A surface that mixes small nonpolar side chains with acids, bases and exposed backbone poses a chemical problem: a binder must cover the greasy parts while replacing the hydrogen bonds that the polar parts made with water. The surface here belonged to a Flp pilus-assembly TadG-like N-terminal domain-containing protein from Micromonospora, and the binder was a 66-residue minibinder.

Target sequence: MLAVTALTLVGCADGIDRGRRDARDAALADAQRYVRDAEVAAISRGDLGDGSVRYLRGRLAEAGAQVLGSGSVPGMAEAGPVVGWVDAALTRSSTNTVWAEGATVTTCVRFEVSWSDRAGARYVYHVKDCPADLSPAATP

Starting binder: VNPEYFLTEAEIEAMTREELEDRLFRMYRALRRGEPVDADSMAFIKRQLVEKYPDFILDEFWRRRR

Modelled complex:
Amino acid sequence: MLAVTALTLVGCADGIDRGRRDARDAALADAQRYVRDAEVAAISRGDLGDGSVRYLRGRLAEAGAQVLGSGSVPGMAEAGPVVGWVDAALTRSSTNTVWAEGATVTTCVRFEVSWSDRAGARYVYHVKDCPADLSPAATP
Amino acid sequence: VNPEYFLTEAEIEAMTREELEDRLFRMYRALRRGEPVDADSMAFIKRQLVEKYPDFILDEFWRRRR
């Protein structure tokens, strides 16, 4: 009796945790894809002026992401490695399975772009805490 | 889908510099035409060129080929 119950509870808990991990992993896979798309699309520093954040913002918006903010670093584009950033909330769902219900998870990500003549545009990203007042307005 | 635009890392690592440069340019042109192109392959080709060839400068590569 107890052993069967314990196995059942472990199975259910693992399925729920897997659902949340799969949804987060989907968001990170998409973040990596957006980085790659942005890097290969930019072939000159001029493509990165105020357009570097506009391009990535547009790509994210088309993908249904909630853009939380963005900015360019004037003067830093001439002197420093990072020329812009975009913060976005990526909401993804995992697929229902016979073992677990799907989960919906919001992952917040900061994208940063830098430029060098040698290597071109480089986008990197990192996960960050979502703002406490994250609006559900992008998710009707 | 053109298989020339969807390469594995092993295939890219085996290419010469001239082959990498030619492939990158053709993939970019295909991308501009709206054809399916693997961005992971393009990004990896770009990184191979920059990392393996100290005198390679991507900005100059693009300027010469516009």
């Amino acid at each position: 009796m107890l052993a069967v119950t314990a196995l059942t509870l472990v199975g259910c808990a693992d399925g729920i945790d897997r659902g949340r991990r799969d949804a987060r992993d989907a968001a990170l896979a998409d973040a990596q894809r957006y980085v790659r798309d942005a890097e290969v699309a930019a072939i000159s520093r001029g493509d990165l002026g105020d357009g570097s954040v506009r391009y990535l913002r547009g790509r994210l918006a088309e993908a249904g992401a909630q853009v939380l903010g963005s900015g360019s670093v004037p003067g830093m584009a001439e002197a420093g490695p990072v020329v812009g950033w975009v913060d976005a909330a990526l909401t993804r769902s995992s697929t229902n399975t016979v073992w677990a219900e799907g989960a919906t998870v919001t992952t917040c990500v900061r994208f940063e772009v830098s430029w060098s003549d040698r290597a071109g545009a480089r986008y990197v990203y990192h996960v960050k805490d979502c703002p406490a007042d994250l609006s559900p307005a992008a998710t009707p | 889908v053109n298989p020339e635009y969807f390469l594995t890392e092993a295939e890219i690592e085996a290419m010469t510099r001239e082959e990498l440069e030619d492939r990158l340019f053709r993939m970019y042109r295909a991308l501009r035409r709206g054809e399916p192109v693997d961005a992971d392959s393009m990004a990896f080709i770009k990184r191979q060129l920059v990392e393996k060839y100290p005198d390679f400068i991507l900005d100059e590569f693009w300027r010469r080929r516009r």

All structures were computed, and every effect came from comparing predicted interfaces, with nothing measured in the laboratory.

The site had two parts. One was a target helix carrying R36, E39, V40 and A41, with I43 just beyond it, and it was met mainly by the binder's third helix. The other ran from target W115 to R122, turning at D117 and R118, and was met by the same binder helix, the following loop and the fourth helix. Each variant was compared with the baseline, the best design up to that point.

F56V+D59N greatly reduced predicted binding. Binder F56, in the loop, had hydrogen-bonded to target R118 through its backbone. Binder D59, in the fourth helix, had rested against target W115 and D117 and shared a backbone hydrogen bond with D117. Asparagine removed a like-charge pairing with D117, yet the variant could not be placed reliably on the target, and either swap could have been responsible.

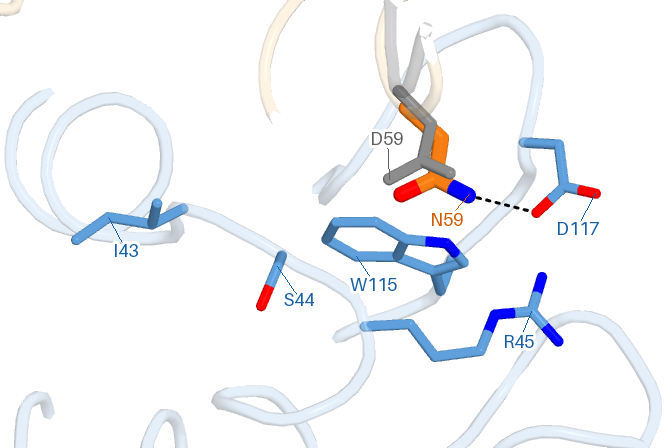
D59N near target I43, W115 and D117, with the old side chain gray, the new one orange and target residues blue. The close-ups each come from a single predicted structure, whose polar contacts are dashed; the text counts only contacts that most of the models share.

V50E was expected to hurt badly. Binder V50, in the third helix, had leaned on target R118 and A119 while its backbone hydrogen-bonded to R118. With glutamate, no trustworthy arrangement of the complex emerged. An acid beside an arginine looks attractive, but this position probably needed nonpolar contact more than a charge.

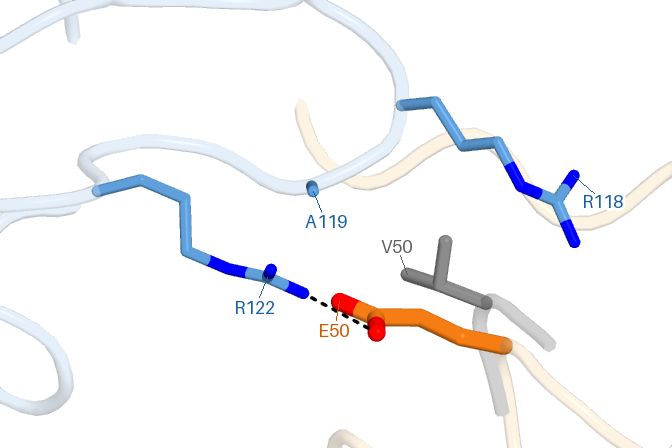
V50E beside target R118, A119 and R122.

P54L+F56I underperformed in silico by a wide margin. Both binder loop residues had offered backbone hydrogen bonds to target R118, and the variant had no dependable binding geometry. Side chains influence which shapes a backbone adopts, so these swaps may have disturbed the loop.

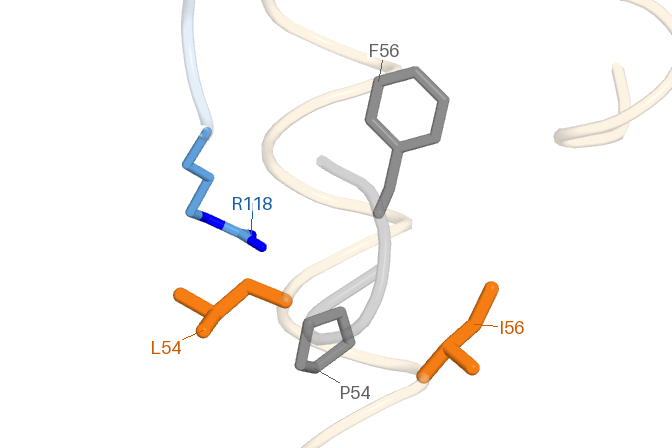
P54L+F56I near target R118, with the variant laid onto the earlier design's pose.

With L31F, predicted binding improved. Leucine, in the binder's second helix, had only grazed target V40, whereas phenylalanine lay against both V40 and A41. The broad ring apparently covered nonpolar surface that leucine had left open. F31 entered the baseline.

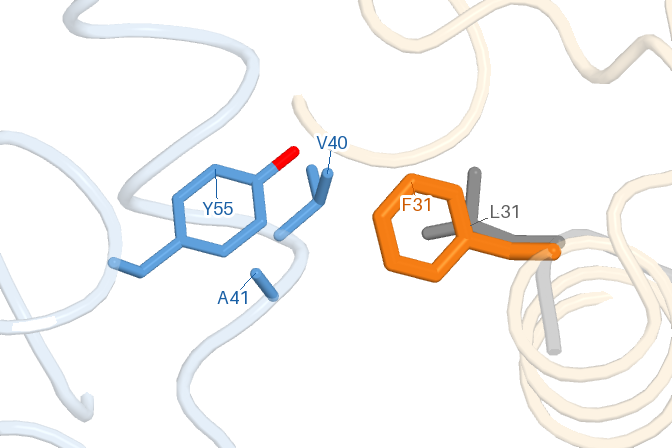
L31F with target V40, A41 and Y55.

A43S+D59S was expected to hurt. Binder A43, in the third helix, had made faint contact with target R36 and V40, and serine added only a similar brush with E39. Binder S59 kept the backbone bond to target D117, shed the like charge and gained a side-chain hydrogen bond to the D117 backbone. These seemingly favorable contacts did not explain the loss.

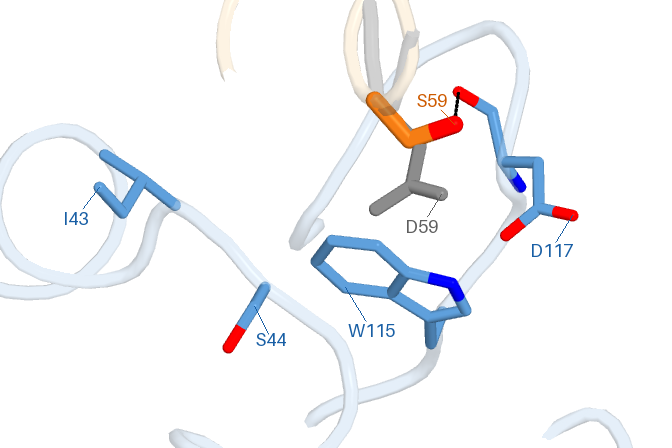
D59S with target I43, W115 and D117.

Predicted binding fell sharply with A39G+K46M, which left the binder's position uncertain. Binder A39 had sat against target R36 and V40, and binder K46 had hydrogen-bonded to the backbone of target A121. Glycine removes a methyl group and tends to loosen a helix, while methionine cannot donate lysine's hydrogen bond. Either loss might have mattered.

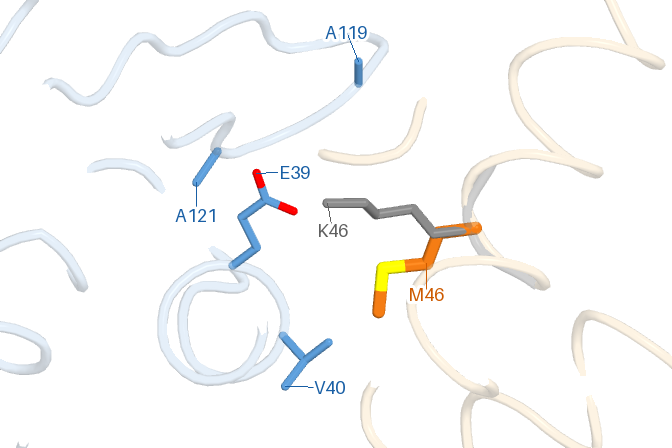
K46M near target E39, A119 and A121, with the variant laid onto the earlier design's pose.

F31W+K46P underperformed the baseline in silico. Binder W31 retained phenylalanine's contacts with target V40 and A41 and also reached Y55. Binder P46, however, lost the bond to target A121 and made no lasting contact. Proline in a helix was the likelier culprit, but tryptophan was never tested alone.

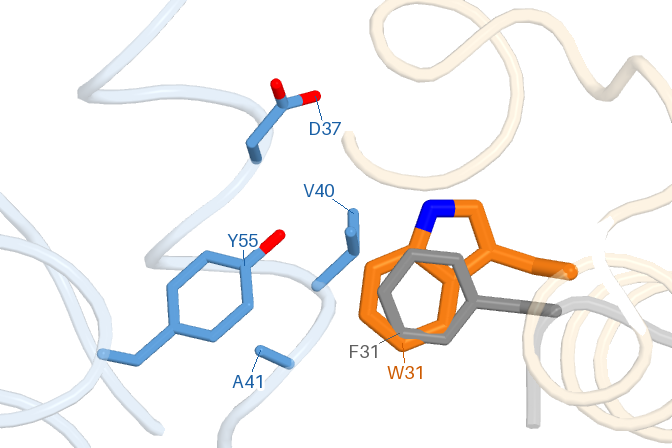
F31W with target V40, A41 and Y55.

R47Q+I57D was expected to do considerable harm. Binder R47 had been near the like charge of target R122, and binder I57 had lain against target D117 and R118. No credible complex was obtained. Glutamine should have eased one repulsion, but aspartate may have introduced another beside D117.

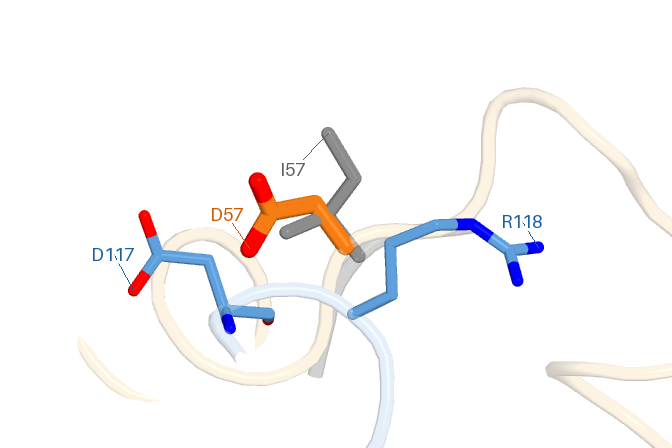
I57D beside target D117 and R118.

A43L+L58V outperformed the baseline in silico. Binder L43 turned alanine's glancing contacts into close packing against target R36, E39 and V40, plausibly using the hydrocarbon stems of the two charged residues. Binder V58, in the fourth helix, preserved the backbone bonds to target D117 and R118 and fitted against R118, A119 and G120, where leucine had met only A119. The smaller side chain may have allowed a closer approach. Both swaps were carried forward, with their separate contributions unknown.

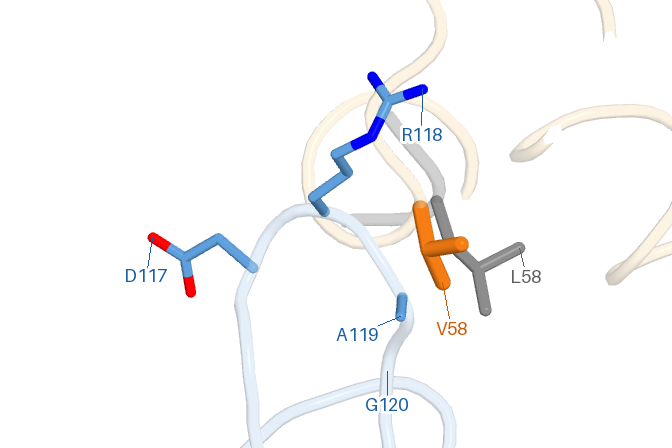
L58V against target D117, R118, A119 and G120.

L43H left predicted binding essentially unchanged. Histidine stayed against target R36 and E39, gave up V40 and hydrogen-bonded to E39. Meanwhile, binder K46 gained a salt bridge to target E39 and a hydrogen bond to the A121 backbone. Polar gains seemed to balance the lost nonpolar contact, and the baseline kept leucine.

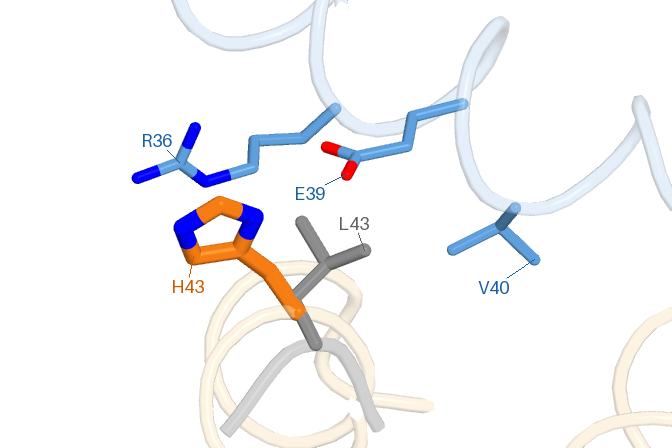
L43H with target R36, E39 and V40.

P54E was expected neither to help nor to hurt. Binder E54 made the same backbone hydrogen bond to target R118 as proline had, and formed no salt bridge. Proline's ring therefore seemed dispensable, although the swap was not adopted.

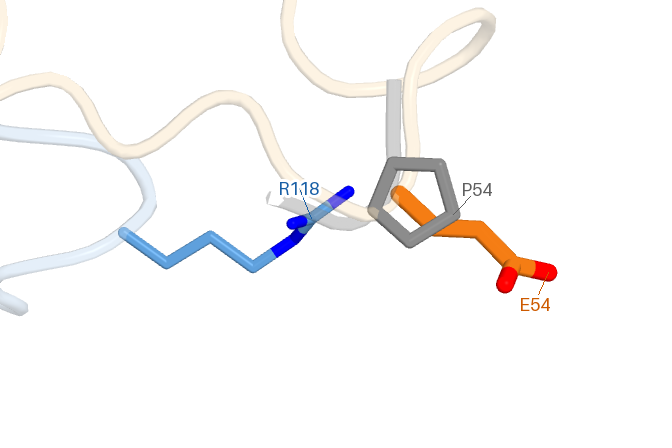
P54E near target R118.

F56Y reduced predicted binding. The binder's backbone bond to target R118 survived, so the contacts did not account for the result. The added hydroxyl might have been awkward for the binder's own packing around the loop.

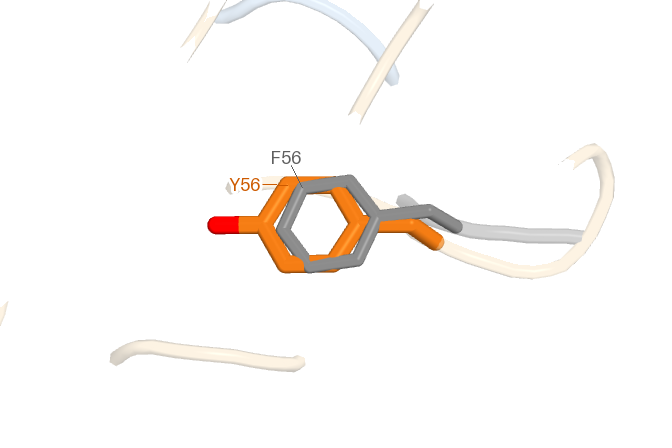
F56Y, with no target residue close enough to be drawn.

P54I fell far short of the baseline in silico. Where proline and glutamate had each supported the backbone bond to target R118, isoleucine gave no convincing placement of the binder. This loop position may have been unsuited to a bulky aliphatic side chain, which would also fit the earlier variant containing P54L.

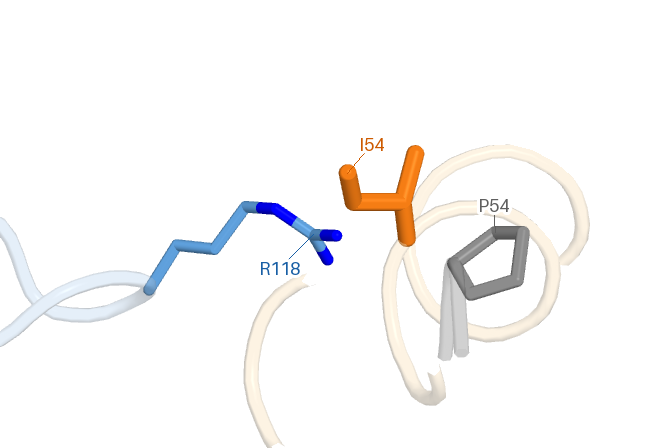
P54I near target R118, with the variant laid onto the earlier design's pose.

N2D+V58F brought a large drop in predicted binding. Binder position 2 made no persistent target contact with either residue. Binder F58 kept the backbone bonds and the contacts with target A119 and G120, but exchanged packing against R118 for I43 and W115, while binder K46 gained a bond to the A119 backbone. The ring may have been too large for a close fit at the turn, though an indirect effect of N2D could not be excluded.

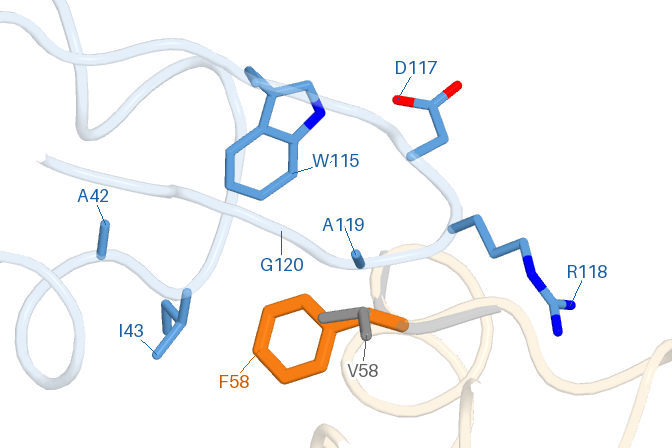
V58F among target I43, W115, D117, R118, A119 and G120.

K46F+R66S was expected to hurt severely, and the complex could not be modelled with confidence. In this baseline, binder K46 had only lightly touched target E39, A119 and A121, and the binder's terminal R66 had skimmed target S44. Such weak contacts explained little, although a ring at position 46 may have crowded backbone groups to which it could not hydrogen-bond.

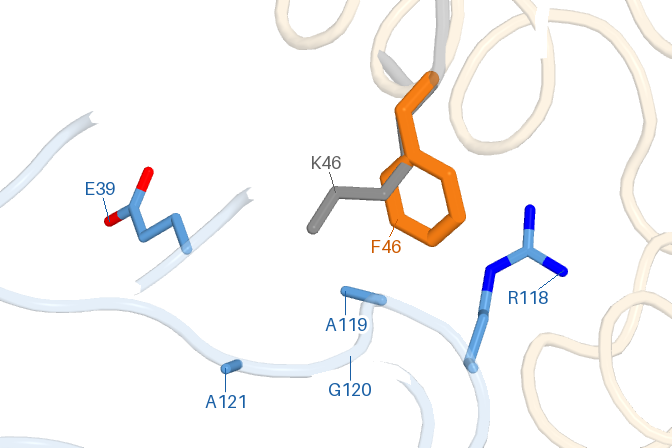
K46F near target E39, A119 and A121, with the variant laid onto the earlier design's pose.

M42R+W62L underperformed heavily in silico, again without a reliable placement. Binder M42 had covered target V40, and binder W62 had covered target I43. One swap put a charge against nonpolar surface and the other shrank a large hydrophobic side chain, so both were plausible causes.

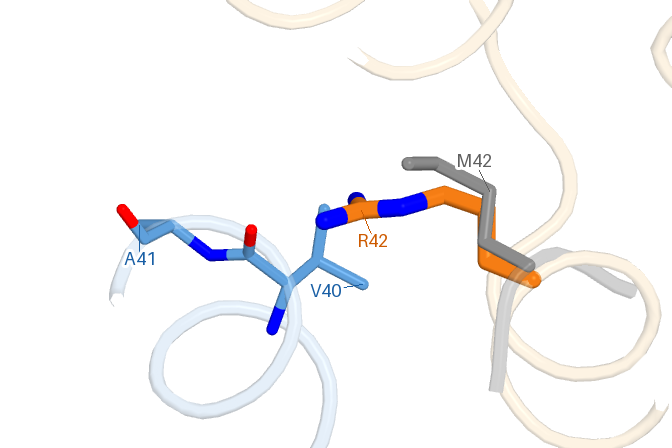
M42R near target V40 and A41, with the variant laid onto the earlier design's pose.

P54K made no appreciable difference to predicted binding and was not kept. The binder's backbone bond to target R118 remained. Since lysine and glutamate behaved alike, charge apparently mattered little here, perhaps because both flexible side chains could face the solvent.

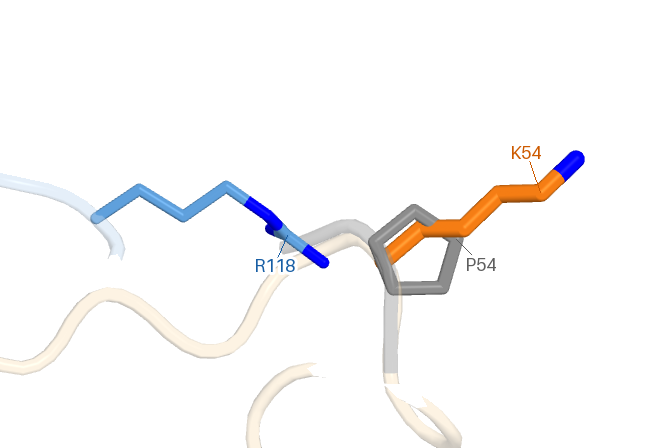
P54K near target R118.

K46R+I57S improved predicted binding. Binder R46 replaced lysine's light contacts with hydrogen bonds to the backbone of target A119 and A121, despite lying near the positive R122. Arginine's guanidinium group is well suited to bridging neighboring carbonyls. Binder S57 traded isoleucine's packing against target D117 and R118 for a hydrogen bond to the D117 backbone. Elsewhere, binder F31 reached target Y55, and binder D59 lost contact with target W115. Both swaps joined the baseline, and neither could be credited alone.

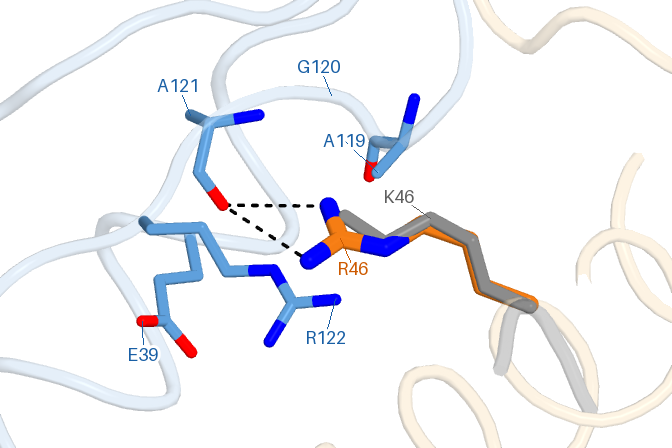
K46R with target E39, A119, A121 and R122.

That variant was the best overall. It carried L31F+A43L+K46R+I57S+L58V, had a confidently modelled interface and far outperformed the starting design in silico.

Final binder: VNPEYFLTEAEIEAMTREELEDRLFRMYRAFRRGEPVDADSMLFIRRQLVEKYPDFSVDEFWRRRR

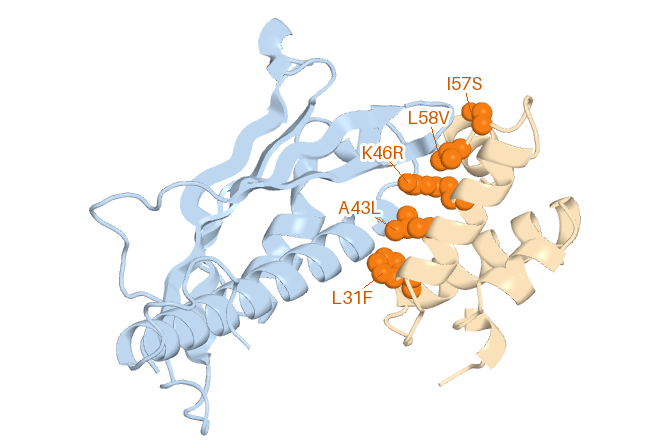
The whole final complex, with the target pale blue, the binder pale orange and side chains that differ from the start shown as orange spheres.

Taken together, the predictions favored nonpolar cover over target V40, A41 and I43, supplied by binder Y28, F31, A39, M42 and W62. Phenylalanine at binder position 31 was the only gain traced to a single swap. Binder position 43 suited leucine or histidine, both long enough to lie along target R36 and E39, while binder D40 formed a salt bridge with R36 that no variant tested.

Around the target's turn, the predictions favored close fit and hydrogen bonds involving backbone. The main chain of binder residues 50, 53, 54 and 56 engaged target R118 at the start, and that of 58 and 59 paired with the turn itself. The preferred binder side chains were valine at 50, phenylalanine at 56 and proline, glutamate or lysine at 54, together with three that arrived in paired swaps: arginine at 46, serine at 57 and valine at 58.

The clearest things to avoid in the binder, by these predictions, were glutamate at 50, isoleucine at 54 and tyrosine at 56. Paired swaps also cast doubt on side chains unable to donate hydrogen bonds at 46, an acid at 57, a large ring at 58, and a charge at 42 or a smaller residue at 62. No variant that removed the like charge at binder 47 or 59 was expected to help, though each carried a second swap.